A glutamate on one of the target's helices stands out at this site: the starting nanobody meets it both with charge, through arginines, and with the broad ring of a tryptophan. The target is a bacterial antitoxin of the HicB family, part of a toxin-antitoxin system. Every structure and binding outcome described here is a computational prediction, and none comes from an assay.

Target sequence: MGRPKKPDSNPTDYKRGFNAENYERLYPWARRGRKAFYTMAAKQAGLSLNEFIIAAIEEKMERDSPDTYKQMQEETKN

Starting nanobody: DVQLQESGGGLVQAGGSLRLSCAASGSSIISYVVGWWRQAPGKEREFVARIWRGSNIRLADSVKGRFTISIDSAENTLALQMNRLKPEDTAVYYCFAYRGRRYWGQGTQVTVSS

A model of the two together, with the target as the first chain:
């Protein structure tokens, strides 16, 4: 059974781009069973899973790619 | 590393208000997820409210419309304004900070009597 066929299960309003001006999606896949644990860790941090993923990426950038992190903050404020 | 110290807890009658404060030292709190969790007797610690990246606020459903969370960057403090308090808000309230790991204050008791 698994998930529905191919990505045409996209919401019918996707082409209207309600968030496209301000947001873009990242499409990470995780090994089956790990999402529940990521979600639990996010909750412990007071974040949604999406917020936790973004926070983790940005923490890694600040540590490992500080010039790029600073540029991102300057160019994408608010 | 950040150190957190809560204050402002106490006894208040139902319908009343209380303002909790959390003083942070060691680091600027705007670089952390900062917020409040609470623990009632015999229960697990539960989420109350947090600010992320200095301005992104989330509140638990049970406190929306009654509690307000805020940061004072100049004083490096976090506040929780609690209005229309109910007996079920009775708990130890913990200041919380997160960045790679979790940091907790010592807790401050809030008791709401009917």
């Amino acid at each position: 059974m698994g998930r529905p066929k191919k990505p045409d299960s996209n919401p019918t309003d996707y082409k209207r781009g309600f968030n496209a001006e301000n947001y873009e999606r990242l499409y990470p896949w995780a090994r089956r069973g790990r999402k529940a644990f990521y979600t639990m860790a996010a909750k412990q941090a007071g974040l949604s899973l999406n917020e936790f993923i973004i926070a983790a990426i940005e923490e890694k950038m600040e540590r490992d790619s500080p010039d790029t992190y600073k540029q991102m903050q300057e160019e994408t404020k608010n | 590393d950040v150190q957190l110290q809560e204050s402002g807890g106490g006894l208040v009658q139902a319908g009343g208000s209380l303002r909790l404060s959390c003083a942070a030292s060691g680091s600027s709190i705007i670089s952390y997820v900062v917020g409040w969790w609470r623990q009632a007797p015999g229960k697990e610690r539960e989420f109350v409210a947090r600010i992320w990246r200095g301005s992104n606020i989330r509140l638990a459903d049970s406190v929306k419309g009654r509690f307000t969370i805020s940061i004072d960057s100049a004083e490096n403090t976090l506040a929780l304004q609690m209005n229309r308090l109910k007996p079920e808000d009775t708990a130890v309230y913990y200041c919380f900070a997160y960045r790679g790991r979790r940091y907790w204050g010592q807790g401050t008791q809030v008791t709401v009597s009917s």

Residues are numbered sequentially along each chain, without an antibody numbering scheme. That glutamate is target Glu51, which forms salt bridges with binder Arg50 and Arg58 in CDR2. Binder Trp52 lies against it and against target Leu47, Ile54 and Ala55. Further along, target Glu58, Glu59 and Glu62 form an acidic patch, met by binder Arg53 and Arg99. The target's uncharged stretch from Gln44 to Leu47 is covered by binder Val33, Trp37, Phe47, Phe96, Tyr98 and Arg102.

Trial 1 mutates Arg53 to Lys in CDR2 and Arg99 to Tyr in CDR3, and the pair is predicted to be advantageous. Lys53 preserves the salt bridge to target Glu58. Tyr99 rests against target Glu59 as the arginine does, but trades a salt bridge to target Glu62 for a hydrogen bond. An acidic patch apparently does not need a positive charge opposite every carboxylate, although neither mutation can be credited alone. This design becomes the current lead.

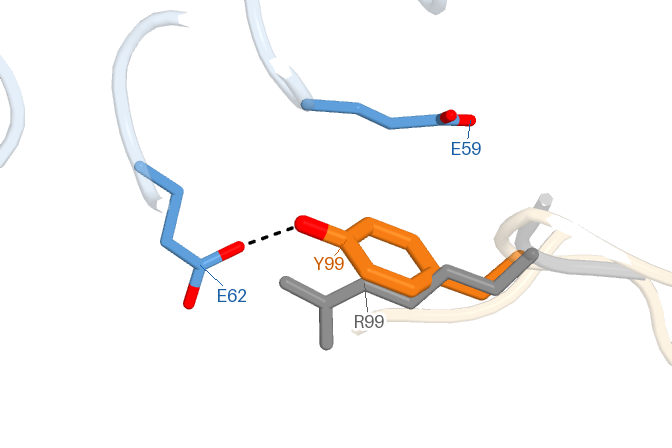
Binder Arg99 to Tyr beside target Glu59 and Glu62, with the old side chain in gray, the new one in orange and target residues in blue. These views use one predicted model apiece and draw its polar contacts as dashes; a bond that most other predictions lack is treated as absent in the text.

Trial 2 combines Arg58 to Ser in CDR2 with Phe96 to Tyr and Gly100 to Phe in CDR3, and is predicted to be severely damaging. In the current lead, Arg58 pairs with target Glu51, Phe96 sits on target Ala45, and Gly100 just grazes target Glu59. The variant cannot be placed reliably, so its contacts are unknown. Lost charge, an added hydroxyl or extra bulk could each be responsible.

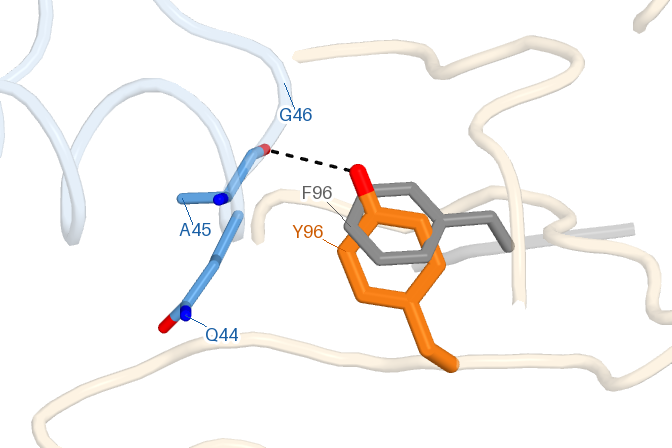
Binder Phe96 to Tyr, with target Gln44, Ala45 and Gly46.

In trial 3, Tyr98 to Trp in CDR3 is predicted to be highly damaging. The tyrosine fits against target Ala45 and Phe52, whereas the tryptophan variant yields no dependable model of the complex. The larger double ring may not fit this space, a reminder that aromatic residues are not interchangeable.

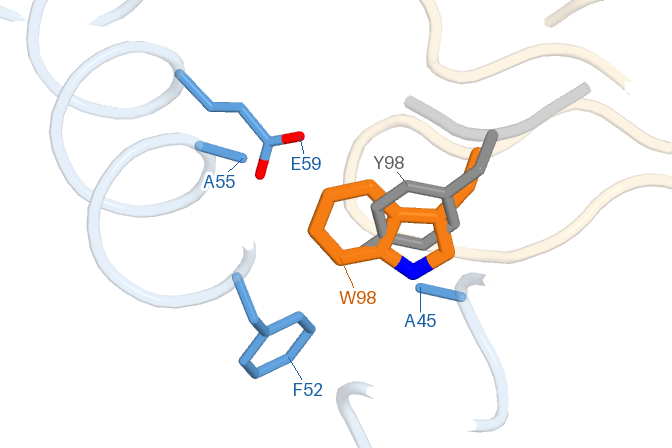
Binder Tyr98 to Trp, with target Ala45, Phe52, Ala55 and Glu59.

Trial 4 changes Ile30 to Arg in CDR1, which is predicted to be tolerated, leaving the design about level. Neither side chain holds a lasting contact with the target, which probably explains the indifference. The current lead keeps Ile30.

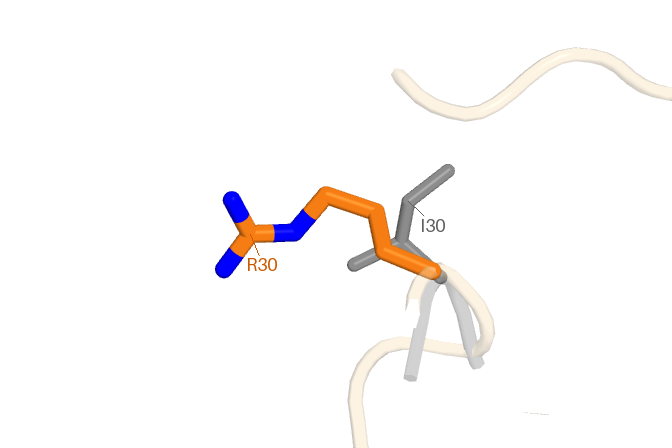
Binder Ile30 to Arg, with no target residue near enough to draw.

Trial 5 pairs Lys53 to Asn with Tyr99 to Arg, a combination predicted to be damaging. The short, neutral Asn53 loses the salt bridge to target Glu58 and finds no other stable partner. Arg99 stays against target Glu59 and restores the salt bridge to target Glu62. The lost charge at binder position 53 is a plausible cause, but removing the tyrosine may also contribute.

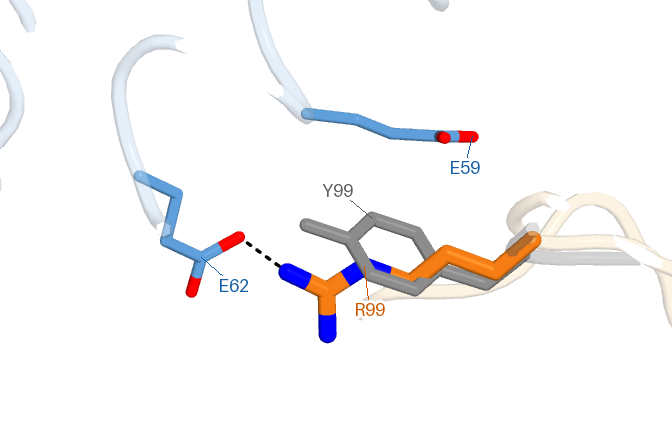
Binder Tyr99 to Arg, with target Glu59 and Glu62.

In trial 6, Asn56 to Arg in CDR2 is predicted to be advantageous. The asparagine only brushes target Glu51, while the arginine donates a hydrogen bond to the backbone of Asn78, the last residue of the target chain. Binder Lys53 now also leans on that residue. The longer side chain seems to extend the interface to the target's tail, and Arg56 joins the current lead.

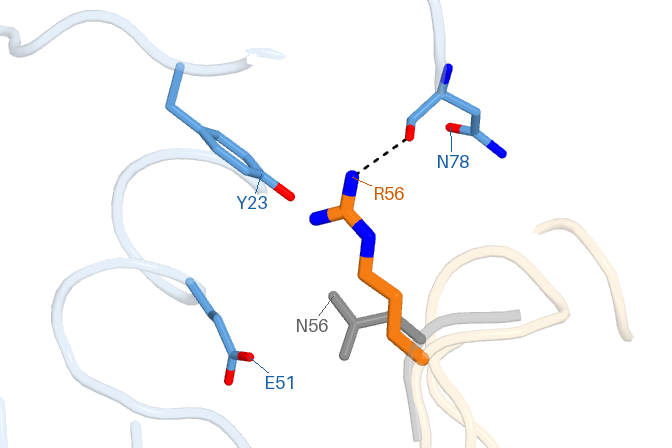
Binder Asn56 to Arg, with target Tyr23, Glu51 and Asn78.

Trial 7 alters CDR1 with Ile29 to Ser, Ile30 to Arg and Ser31 to Asp, and the set is predicted to be advantageous. None of the old residues engages the target consistently, nor does Ser29. Arg30, however, lies against target Glu62 and forms a salt bridge with it. Asp31 and binder Lys53 both gain hydrogen bonds to target Asn78, although Asp31 sits near the like charge of target Glu58. Arg30 alone makes no difference in trial 4, so its role seems to depend on its neighbors. All three mutations enter the current lead.

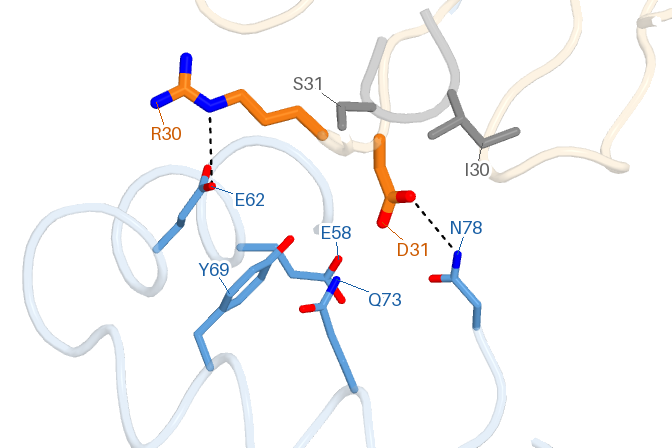
Binder Ser31 to Asp and Ile30 to Arg, with target Glu58, Glu62, Tyr69, Gln73 and Asn78.

Trial 8, Tyr99 to Phe, is predicted to be strongly damaging. The ring still touches target Glu59 and Glu62, but without its hydroxyl it cannot hydrogen bond to the latter. Binder Arg30 also loses its hold on target Glu62, and binder Asp31 switches its hydrogen bond from target Asn78 to Tyr69. A single hydroxyl thus appears to support contacts in another loop.

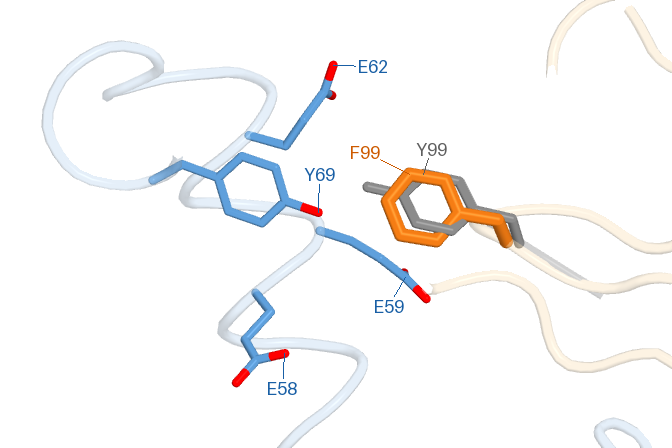
Binder Tyr99 to Phe, with target Glu58, Glu59, Glu62 and Tyr69.

In trial 9, Arg58 to His is predicted to be severely damaging. The salt bridge to target Glu51 dwindles to a faint contact, and binder Asp31 loses its hydrogen bond to target Asn78. Histidine is shorter and mostly uncharged at neutral pH, so this isolated mutation suggests that the position needs reach, positive charge or both.

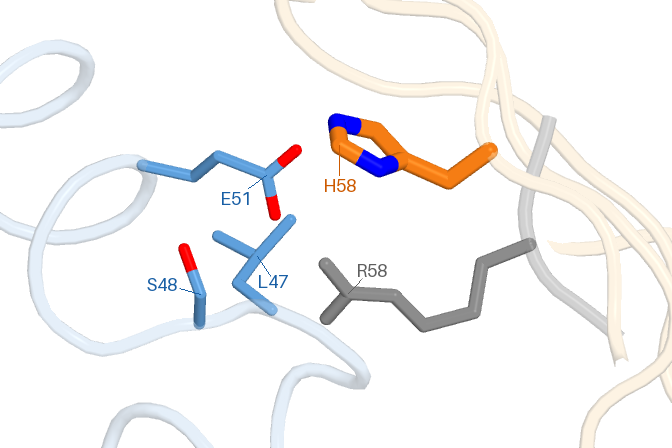
Binder Arg58 to His, with target Leu47, Ser48 and Glu51.

Trial 10 introduces Arg58 to Pro and Gly100 to Asp, which together are predicted to be highly damaging. No trustworthy bound arrangement emerges. Proline cannot replace the salt bridge to target Glu51. In the current lead, the backbone of Gly100 hydrogen bonds to target Glu59, so an aspartate there would probably bring like charges together.

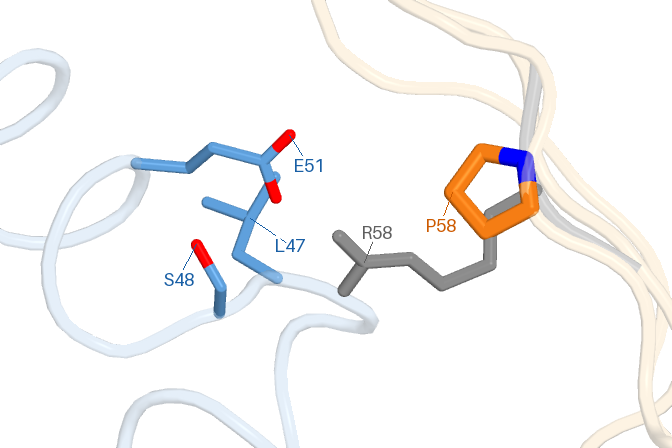
Binder Arg58 to Pro, with the variant laid onto the earlier design's pose beside target Leu47, Ser48 and Glu51.

Trial 11 changes Phe96 to Leu, Tyr99 to Ile and Arg102 to Gln, all in CDR3, and is predicted to be very damaging. The old residues contact target Ala45, the Glu59 and Glu62 pair, and Gln44, respectively. The variant's placement is too uncertain to read contacts from. Isoleucine lacks the hydroxyl highlighted by trial 8, but the share of each mutation is unknown.

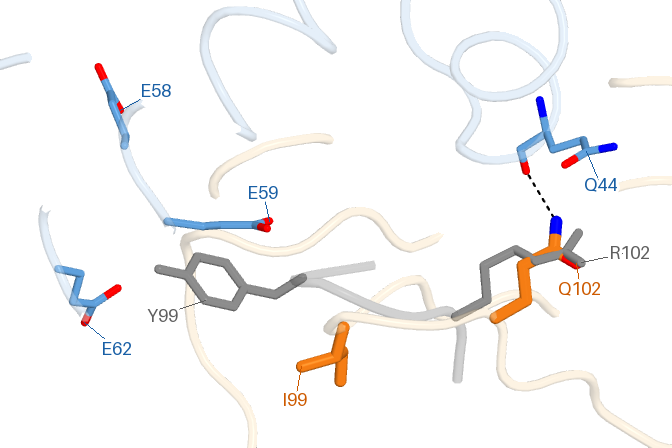
Binder Tyr99 to Ile and Arg102 to Gln, with target Gln44, Glu58, Glu59 and Glu62.

With Asp31 to Leu, Lys53 to Asn and Tyr99 to Asn, trial 12 is predicted to be severely damaging. The replaced side chains make polar contacts with target Asn78, Glu58 and Glu62, and the variant has no reliable modelled position. Disturbing all three binding loops at once may loosen both the acidic patch and the tail.

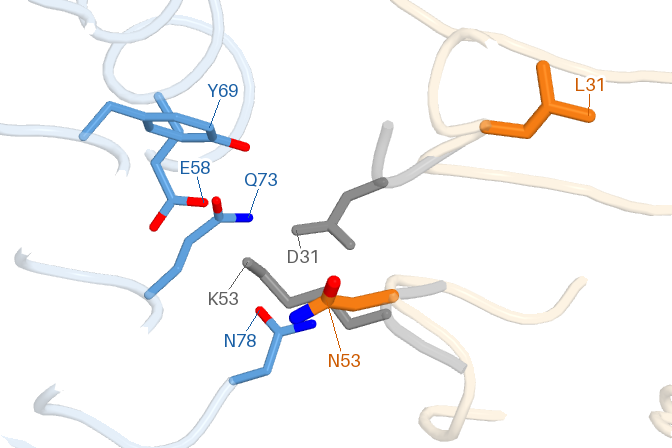
Binder Asp31 to Leu and Lys53 to Asn, overlaid on the earlier design's pose with target Glu58, Tyr69, Gln73 and Asn78.

Trial 13 mutates Asp31 to Ser and Lys53 to Gln, and the result is predicted to be strongly damaging. Gln53 reaches target Glu58 with a hydrogen bond in place of a salt bridge, and Ser31 bonds to target Tyr69. Both positions, along with binder Arg56, let go of target Asn78, while binder Arg30 leaves target Glu62. Relieving the like-charge pairing at Asp31 apparently does not repay these losses.

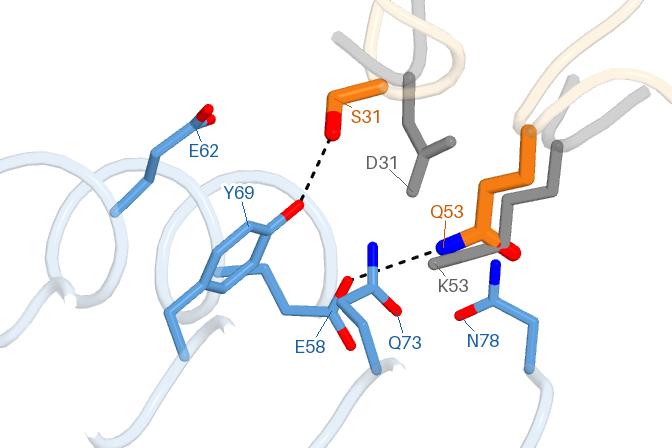
Binder Asp31 to Ser and Lys53 to Gln, with target Glu58, Glu62, Tyr69, Gln73 and Asn78.

In trial 14, Arg58 to Phe, Tyr99 to Arg and Arg102 to Thr are together predicted to be highly damaging. Phe58 and Thr102 lose touch with target Glu51 and Gln44, respectively. Arg99 remains against target Glu59, forms a salt bridge with target Glu62 and hydrogen bonds to target Tyr69. Yet, as in trial 8, binder Arg30 loses target Glu62 and binder Asp31 moves from target Asn78 to Tyr69. A new salt bridge has to be weighed against everything lost around it.

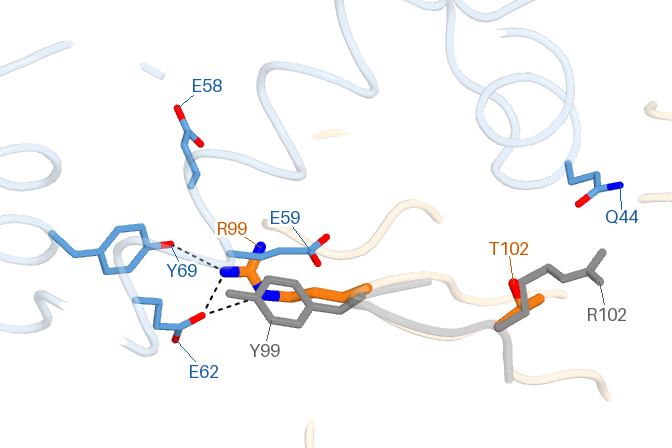
Binder Tyr99 to Arg and Arg102 to Thr, with target Gln44, Glu58, Glu59, Glu62 and Tyr69.

Trial 15 joins Trp52 to Arg with Gly100 to Tyr, and is predicted to be severely damaging. The complex cannot be modelled with confidence. Arginine is probably a poor substitute for a flat ring over the hydrophobic target residues Leu47, Ile54 and Ala55, even with target Glu51 nearby. Tyrosine may also crowd the spot where the glycine backbone meets target Glu59.

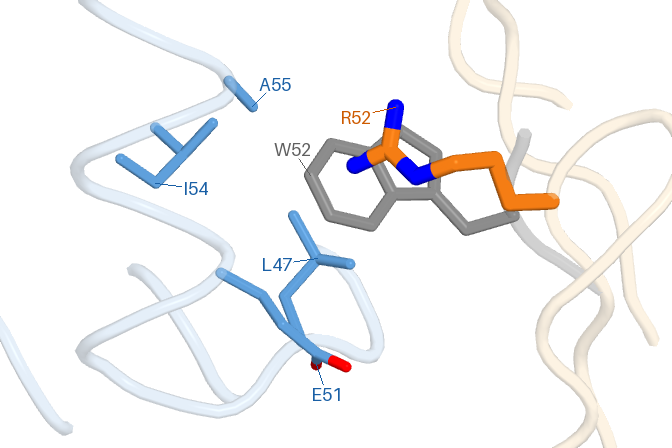
Binder Trp52 to Arg, overlaid on the earlier design's pose with target Leu47, Glu51, Ile54 and Ala55.

Trial 16, Asp31 to Gly, is predicted to be very damaging. Glycine makes no persistent target contact, and the hydrogen bonds from binder positions 31 and 53 to target Asn78 both disappear. This suggests that the aspartate's part in holding the tail outweighs any repulsion from target Glu58, though glycine's flexibility could matter too.

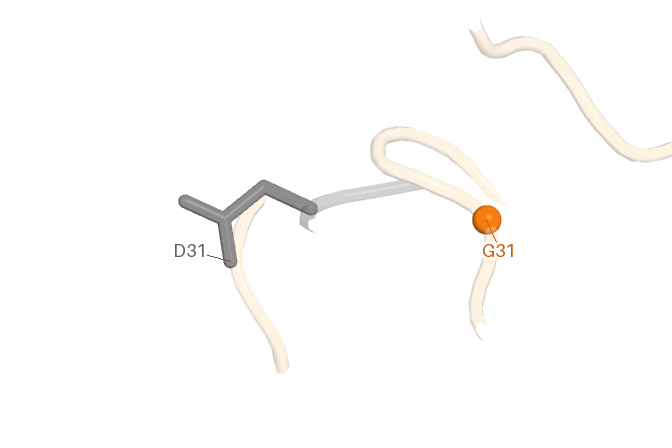
Binder Asp31 to Gly, with the old binder laid onto the new pose and no target residue near enough to draw.

The best design overall comes from trial 7 and is predicted to be far better than the start. It carries Ile29 to Ser, Ile30 to Arg, Ser31 to Asp, Arg53 to Lys, Asn56 to Arg and Arg99 to Tyr.

Final nanobody: DVQLQESGGGLVQAGGSLRLSCAASGSSSRDYVVGWWRQAPGKEREFVARIWKGSRIRLADSVKGRFTISIDSAENTLALQMNRLKPEDTAVYYCFAYYGRRYWGQGTQVTVSS

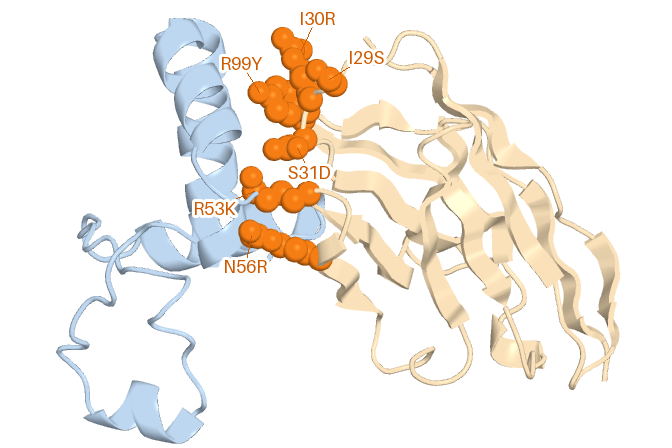
The whole final complex, with the target in pale blue, the binder in pale orange and side chains that differ from the start as orange spheres.

For this target, the predictions favor aromatic packing flanked by long, positive side chains. Binder Trp52 covers the hydrophobic patch around target Leu47, and binder Phe96 and Tyr98 cover target Ala45. Binder Arg50 and Arg58 pair with target Glu51, binder Lys53 with target Glu58, and binder Arg30 with target Glu62. The predictions also favor specific hydrogen bonds: from binder Tyr99 to target Glu62, from the binder's Gly100 backbone to target Glu59, and from binder Asp31, Lys53 and Arg56 to target Asn78.

In the binder, single mutations argue against enlarging Tyr98 to Trp, removing the Tyr99 hydroxyl, replacing Arg58 with histidine or stripping away the Asp31 side chain. Neutralizing Lys53 and replacing Trp52, Phe96, Gly100 or Arg102 also look unfavorable, but less certainly, because those changes appear only in combination with others.